Student: What surface of ribosome maturation factor RimM does this minibinder cover?

Tutor: It covers a group of RimM strands and nearby loops. Two binder strands pair with target strands through backbone hydrogen bonds, and a helix adds side-chain contacts. All structures and binding effects here are model predictions, so experiments might show something different.

Student: The target sequence is: MPAGLICIARIGAPHGVRGAMRLWSFTAEPLAVMDYGPLATKDGARSFEIATARPAKDHLVVTLKGVATREEAERLNGLELYVPRDRLPPTEDGEYYHADLIGLPAITPAGEPLGRVLAIHNFGAGDIIEIAPPQGATLLLPFTNAVVPTVDLTAGHVVIELPTEIEGDTPNHPEA

The starting binder is: GIRRRSVDVRLSFMGREYVMIMPYEYETDEDPEESRRENREYALMLARREAALLLAILKAAAQ

This is the structural model for those sequences.
Amino acid sequence: MPAGLICIARIGAPHGVRGAMRLWSFTAEPLAVMDYGPLATKDGARSFEIATARPAKDHLVVTLKGVATREEAERLNGLELYVPRDRLPPTEDGEYYHADLIGLPAITPAGEPLGRVLAIHNFGAGDIIEIAPPQGATLLLPFTNAVVPTVDLTAGHVVIELPTEIEGDTPNHPEA
Amino acid sequence: GIRRRSVDVRLSFMGREYVMIMPYEYETDEDPEESRRENREYALMLARREAALLLAILKAAAQ
């Protein structure tokens, strides 16, 4: 069972000439990416260890052991990094509480209705929350603290924080 | 500063419409256009991947 490689980071553009590079971490705390041991390519053919990491404004600047030149870093640009699921800590909101969320209203932070929770899916990289608005397409959103800041089982709702502007072929936020 | 945005990817399966929305952030102080481009590109990649996985799961379940 090769199950469950989870994408937790993506390599970006080189930083400097000594092999450092940008890294987008997908963990809830970005620096936690350093705690999961070697990070593998999707096919498992290569693995990397982060030697240093520092936060920048919208990414990390990292070095990887054995990557010492800008040319080497450039060849890694765009590469996704994975860990086996069993190296990730269990969440306190693990699979057993997903059933408690089904059917709850989803609201905005201002308290306005957004829809109802239909399902929570796990596709390997993390949970996706599925929300049915009263009309229109079903919403699929990452089930992360940034997107779902509040799960309030006592009040009986979840709070969904969407950005005010969506880029793509169909803007679906109301204009202010 | 930090700006937050999102991208979307739409898919349909057996008459039902879905929108995968993937948020991203970018920095507005240093080289904001490059920061936005890189973060947006990654969010699109994630959104497309998750949508393809959902579609594959839906197709398998319908068999």

The first step mutates binder Ile2 to Tyr, at a first-strand position with no steady target contact. What happens?

Tutor: Predicted binding is about the same. Tyrosine finds no lasting partner either, so the parent sequence, our best design so far, stays as it is.

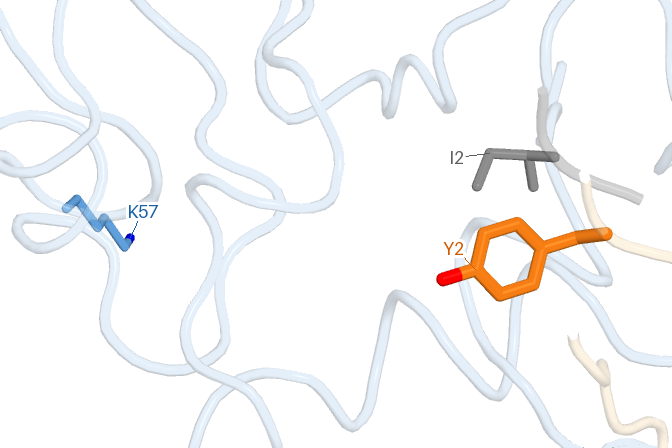
Ile2 to Tyr is shown near target Lys57, with the old side chain gray, the new one orange and target residues blue. Here and below, any dashes link polar atoms that lie close in one sampled model; a bond that most other predictions lack is treated as absent in the text.

Student: In the second strand, Tyr18 rests against target Thr138 and Leu140. What about Tyr18 to Gln?

Tutor: That is a predicted loss. The binder can no longer be placed reliably, perhaps because polar glutamine cannot cover the target leucine as a broad ring does.

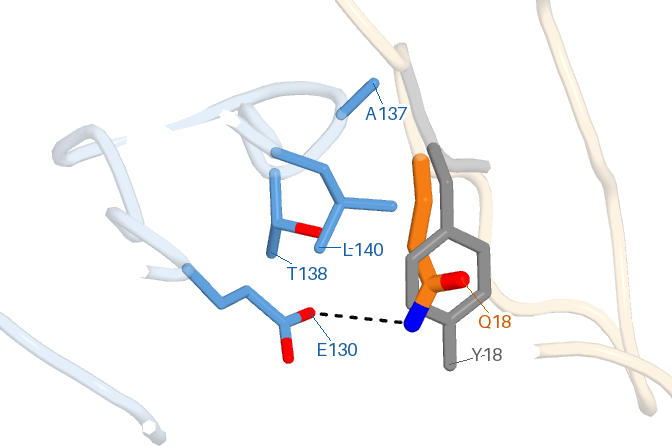
Tyr18 to Gln is shown with target Glu130, Ala137, Thr138 and Leu140.

Student: And Tyr42 to Arg, at a helix position without a steady partner on RimM?

Tutor: The prediction is essentially unchanged. The binder shifts, but arginine makes no lasting contact either.

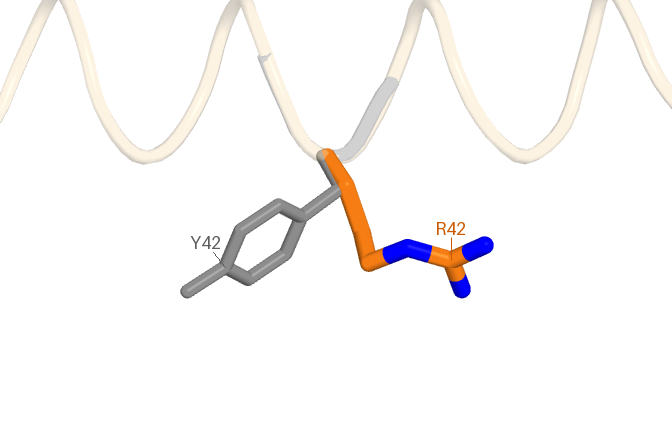
Tyr42 to Arg is shown with the old binder overlaid on the new pose.

Student: Second-strand Met20 lies against target Ile128 and Leu140. How does Met20 to Ile fare?

Tutor: It brings a predicted loss, and the binding arrangement becomes uncertain. Both side chains are hydrophobic, so shape may matter in this parent sequence.

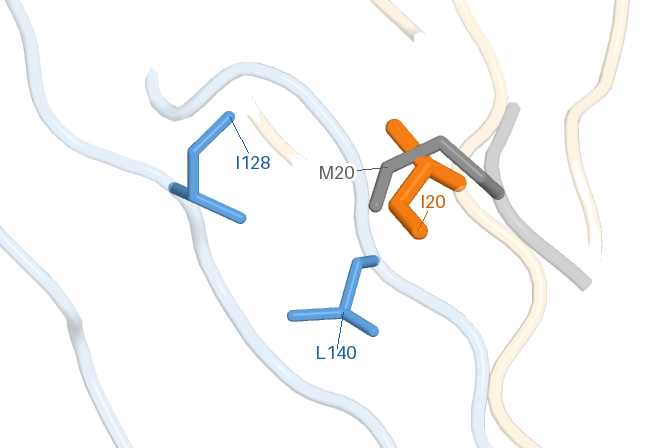
Met20 to Ile appears beside target Ile128 and Leu140.

Student: Glu38, in the helix, has no consistent target contact. What does Glu38 to Phe do?

Tutor: The step is neutral in the prediction. The ring does not engage RimM, which probably explains why.

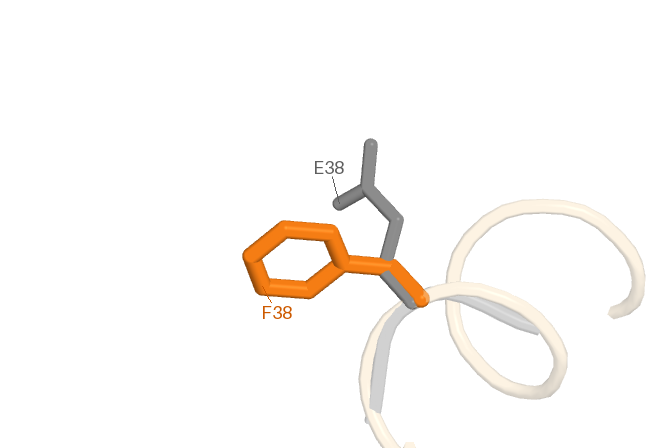
Glu38 to Phe is overlaid, with no target residue close enough to draw.

Student: First-strand Arg10 only grazes target Ala137. What follows from Arg10 to Ser?

Tutor: A predicted loss follows, with no dependable placement of the binder. That faint original contact does not explain the result.

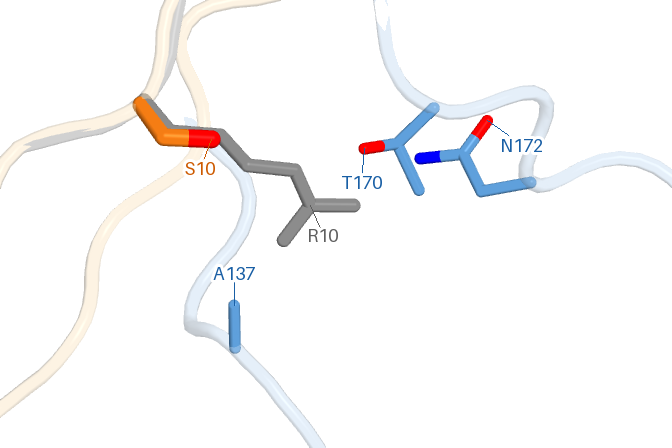
Arg10 to Ser is laid onto the earlier pose, near target Ala137, Thr170 and Asn172.

Student: Helix residue Leu54 touches target Phe123 and Leu140. What about Leu54 to Phe?

Tutor: This gives a predicted gain and joins the parent sequence. Phenylalanine keeps both partners and reaches target His121, suggesting that the larger ring suits this partly aromatic patch. Elsewhere, binder Leu44 meets target Asp169, while binder Glu50 leaves target Phe123.

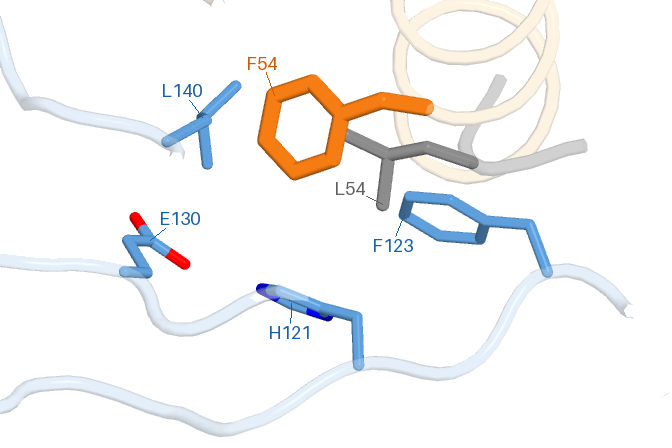
Leu54 to Phe is shown among target His121, Phe123, Glu130 and Leu140.

Student: Binder Ile2 still lacks a steady contact. How does Ile2 to Tyr do in this background?

Tutor: Here it is a predicted loss. Tyrosine stays unengaged, while binder Phe54 picks up target Glu130 and binder Leu44 loses target Asp169. Those distant changes offer no clear cause.

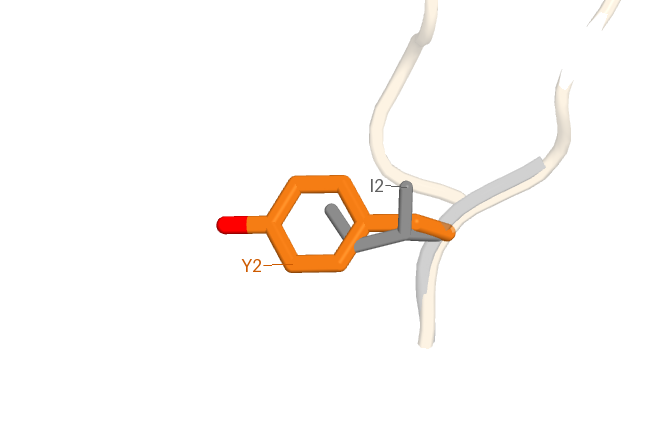
Ile2 to Tyr is overlaid, with no target residue in drawing range.

Student: Arg49, on the helix, brushes target Ala125. What comes of Arg49 to Tyr?

Tutor: Predicted binding holds level. The binder moves, and tyrosine meets target Cys7 and Phe26, outside the original site, with no evident advantage. Arginine stays.

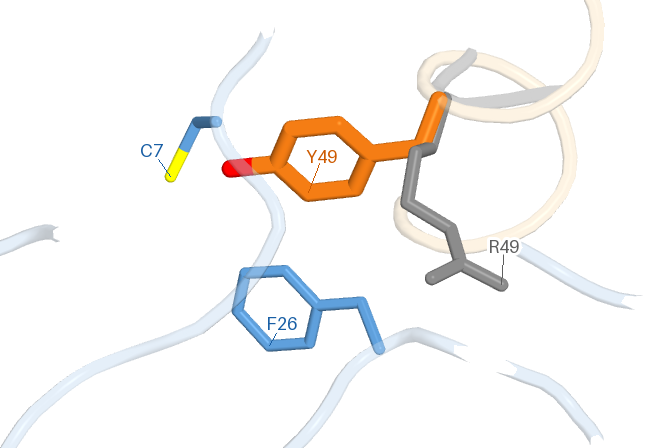
Arg49 to Tyr is overlaid near target Cys7 and Phe26.

Student: First-strand Ser6 touches target Pro163 and shares a backbone hydrogen bond with target Glu167. And Ser6 to Ala?

Tutor: The result is a predicted gain, and the mutation is carried forward. Alanine retains those contacts, adding packing against target Ile166 and a backbone bond to target Glu165. Binder Ile21 also reaches target Leu162 and Ile166. A small nonpolar group probably settles into this hydrophobic spot more easily than a hydroxyl.

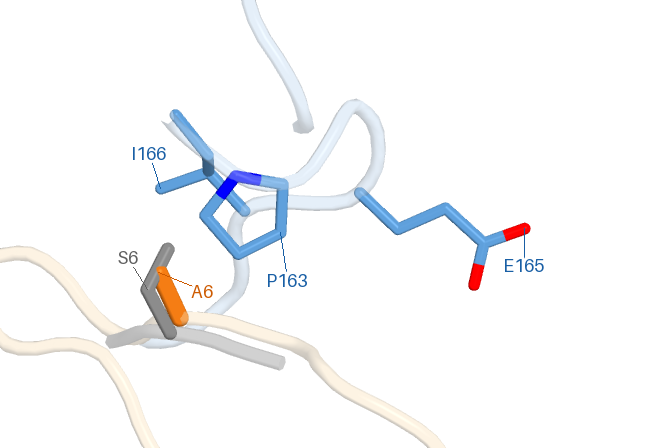
Ser6 to Ala appears with target Pro163, Glu165 and Ile166.

Student: With that alanine in place, what about Ile2 to Tyr, where isoleucine still has no regular partner?

Tutor: It makes little predicted difference. Tyrosine again forms no steady contact and is not kept.

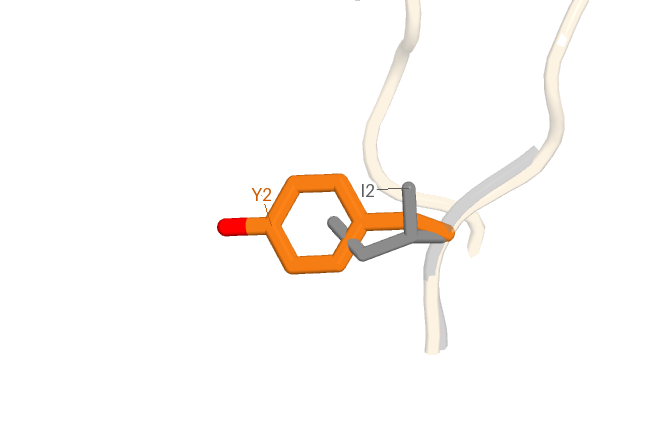
Ile2 to Tyr is shown with the old binder superimposed on the new pose.

Student: Second-strand Ile21 bonds to the backbone of target Leu140 and nestles against target Leu141, Leu162 and Ile166. What does Ile21 to Arg do?

Tutor: It produces a predicted loss. Arginine keeps the same partners, but binder Ala6 loses target Ile166. Placing a charge among hydrophobic side chains is probably costly even when the contacts persist.

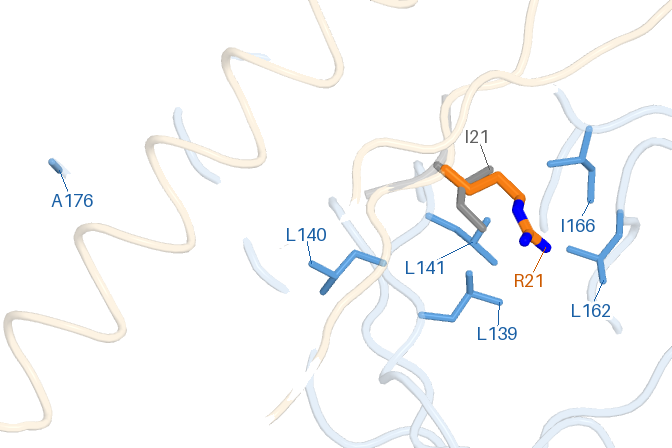
Ile21 to Arg is shown with target Leu140, Leu141, Leu162 and Ile166.

Student: Binder Ala6 sits against target Pro163 and Ile166, with backbone bonds to target Glu165 and Glu167. How about Ala6 to Phe?

Tutor: The predicted loss is large. The ring touches target Leu162 and Pro163, but both backbone bonds and the Ile166 contact disappear, and binder Ile21 loses target Leu162. Since alanine outperforms serine too, this site seems to favor nonpolar character only when it is small enough to let the strands pair.

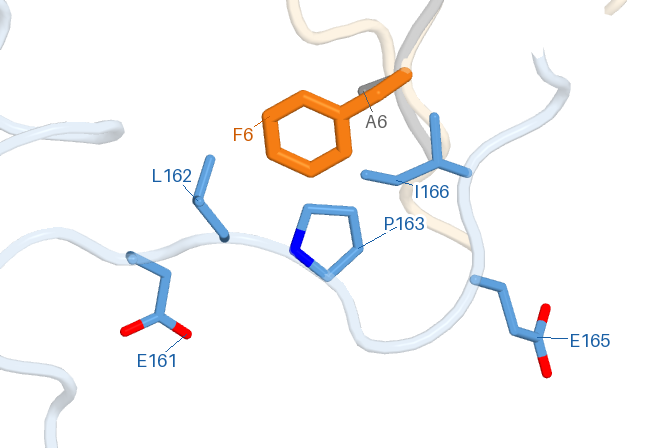
Ala6 to Phe appears with target Leu162, Pro163, Glu165 and Ile166.

Student: Binder Met20 still contacts target Ile128 and Leu140. What happens with Met20 to Val?

Tutor: The prediction hardly moves, so methionine stays. Valine touches only target Leu140, while binder Glu50 takes up target Ile128 and may compensate. The earlier isoleucine sits in a different parent sequence, so the two steps support no general rule against branched side chains.

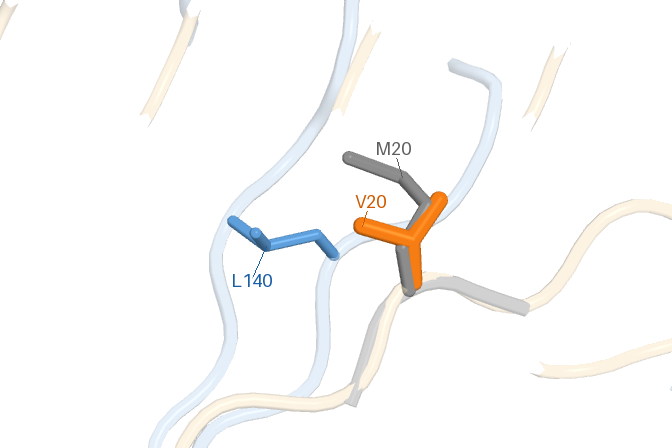
Met20 to Val is overlaid beside target Leu140.

Student: Further along that strand, Pro23 leans on target Pro142 and Val147. And Pro23 to Val?

Tutor: It comes out about even in predicted binding and is not adopted. Valine contacts target Val147 and Pro163. Binder Arg5 loses its salt bridge to target Glu167, and binder Ile21 and Met22 lose target Ile166 and Pro142, respectively. The interface apparently tolerates some rearrangement.

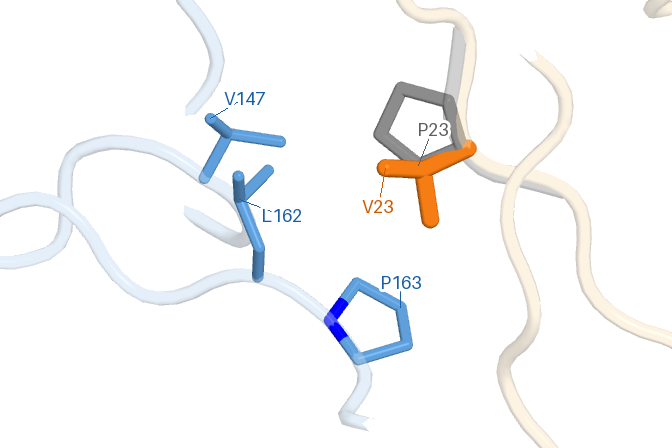
Pro23 to Val is overlaid near target Val147, Leu162 and Pro163.

Student: First-strand Val7 has only glancing contact with target Ile166 and Glu167. What about Val7 to Tyr?

Tutor: A large predicted loss results. Tyrosine lies along target Glu167, Gly168 and Asp169, and the binder shifts. Accommodating the ring may pull it out of a more favorable alignment.

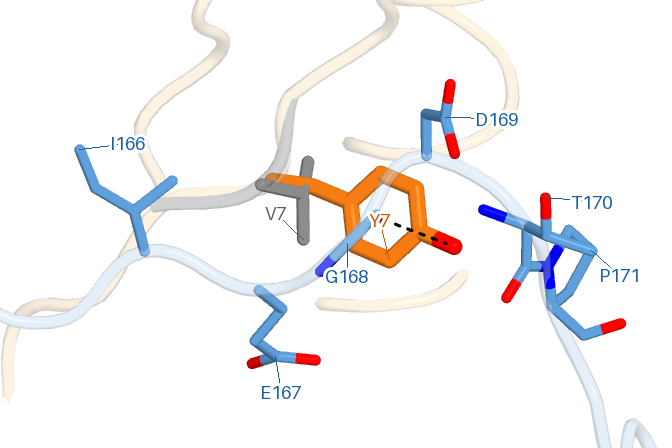
Val7 to Tyr is shown along target Ile166 through Pro171.

Student: Helix residue Ile57 rests on target Phe123. How does Ile57 to Lys fare?

Tutor: It yields a predicted gain and enters the parent sequence. Lysine lies against target Phe123 and His121 and hydrogen-bonds to the histidine. Its carbon chain likely preserves the nonpolar contact while its amino group adds a polar one.

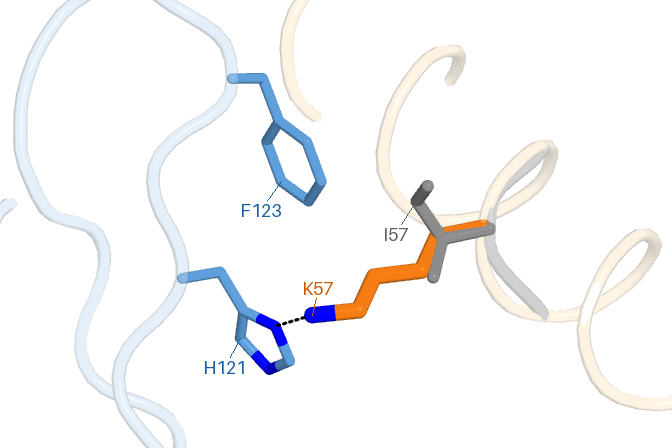
Ile57 to Lys is overlaid beside target His121 and Phe123.

Student: Binder Tyr42 remains without a steady target contact. What does Tyr42 to His do?

Tutor: There is no clear predicted change, so tyrosine stays. Histidine meets target Trp24 and Phe26. Binder Glu38 touches that tryptophan and forms a salt bridge with target Arg22, and binder Met45 reaches target Arg10, but binder Arg48 loses its bridge to target Asp169. These contacts outside the main site seem to offer no net benefit.

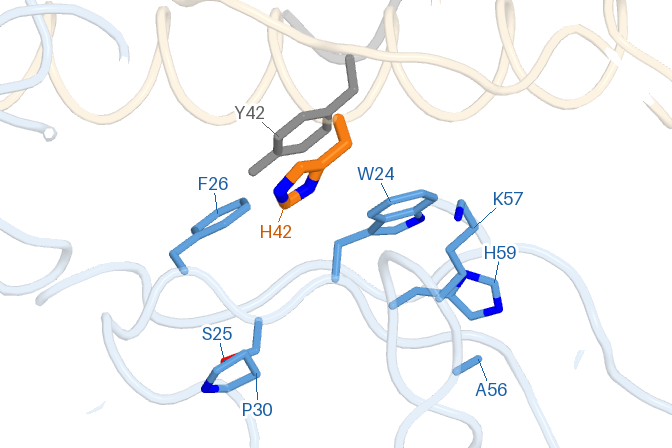
Tyr42 to His appears with target residues including Trp24 and Phe26.

Student: Which design is best overall?

Tutor: The one combining Leu54 to Phe, Ser6 to Ala and Ile57 to Lys shows a large predicted gain over the start, with a confidently modelled interface. Its sequence is: GIRRRAVDVRLSFMGREYVMIMPYEYETDEDPEESRRENREYALMLARREAALFLAKLKAAAQ

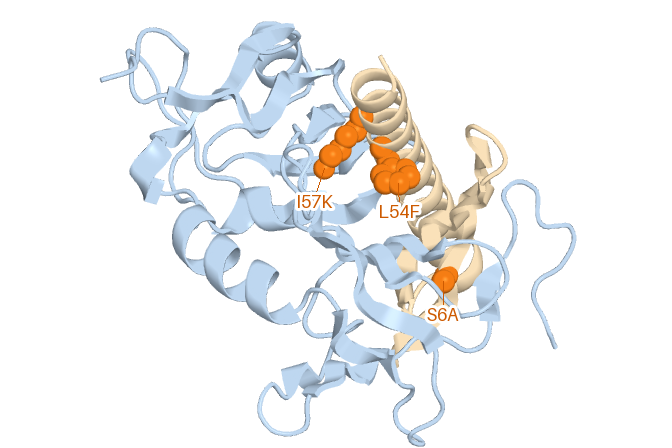
The final complex shows the target in pale blue and the binder in pale orange, with side chains that differ from the start as orange spheres.

Student: So what does this target want from a binder?

Tutor: The predictions favor two paired strands supported by hydrophobic side chains. Binder Glu17, Val19 and Ile21 bond to the backbone of target Thr138 and Leu140, while binder Ala6 and Asp8 pair with the target stretch from Glu165 to Asp169. Binder arginines form salt bridges with that acidic stretch, though no step tests them directly.

On the binder's strands, the preference is for small, nonpolar alanine at position 6, a hydrophobic residue at 21, tyrosine over glutamine at 18, and methionine at 20, with valine tolerated in one background. On its helix, an aromatic ring at 54 and a long hydrogen-bond donor at 57 suit the patch around target His121 and Phe123.

The predictions argue against bulky rings at binder positions 6 and 7, a positive charge at 21, and trading Arg10 for serine. Mutations at binder positions 2, 38, 42 and 49, which begin with little or no target contact, bring no predicted gain.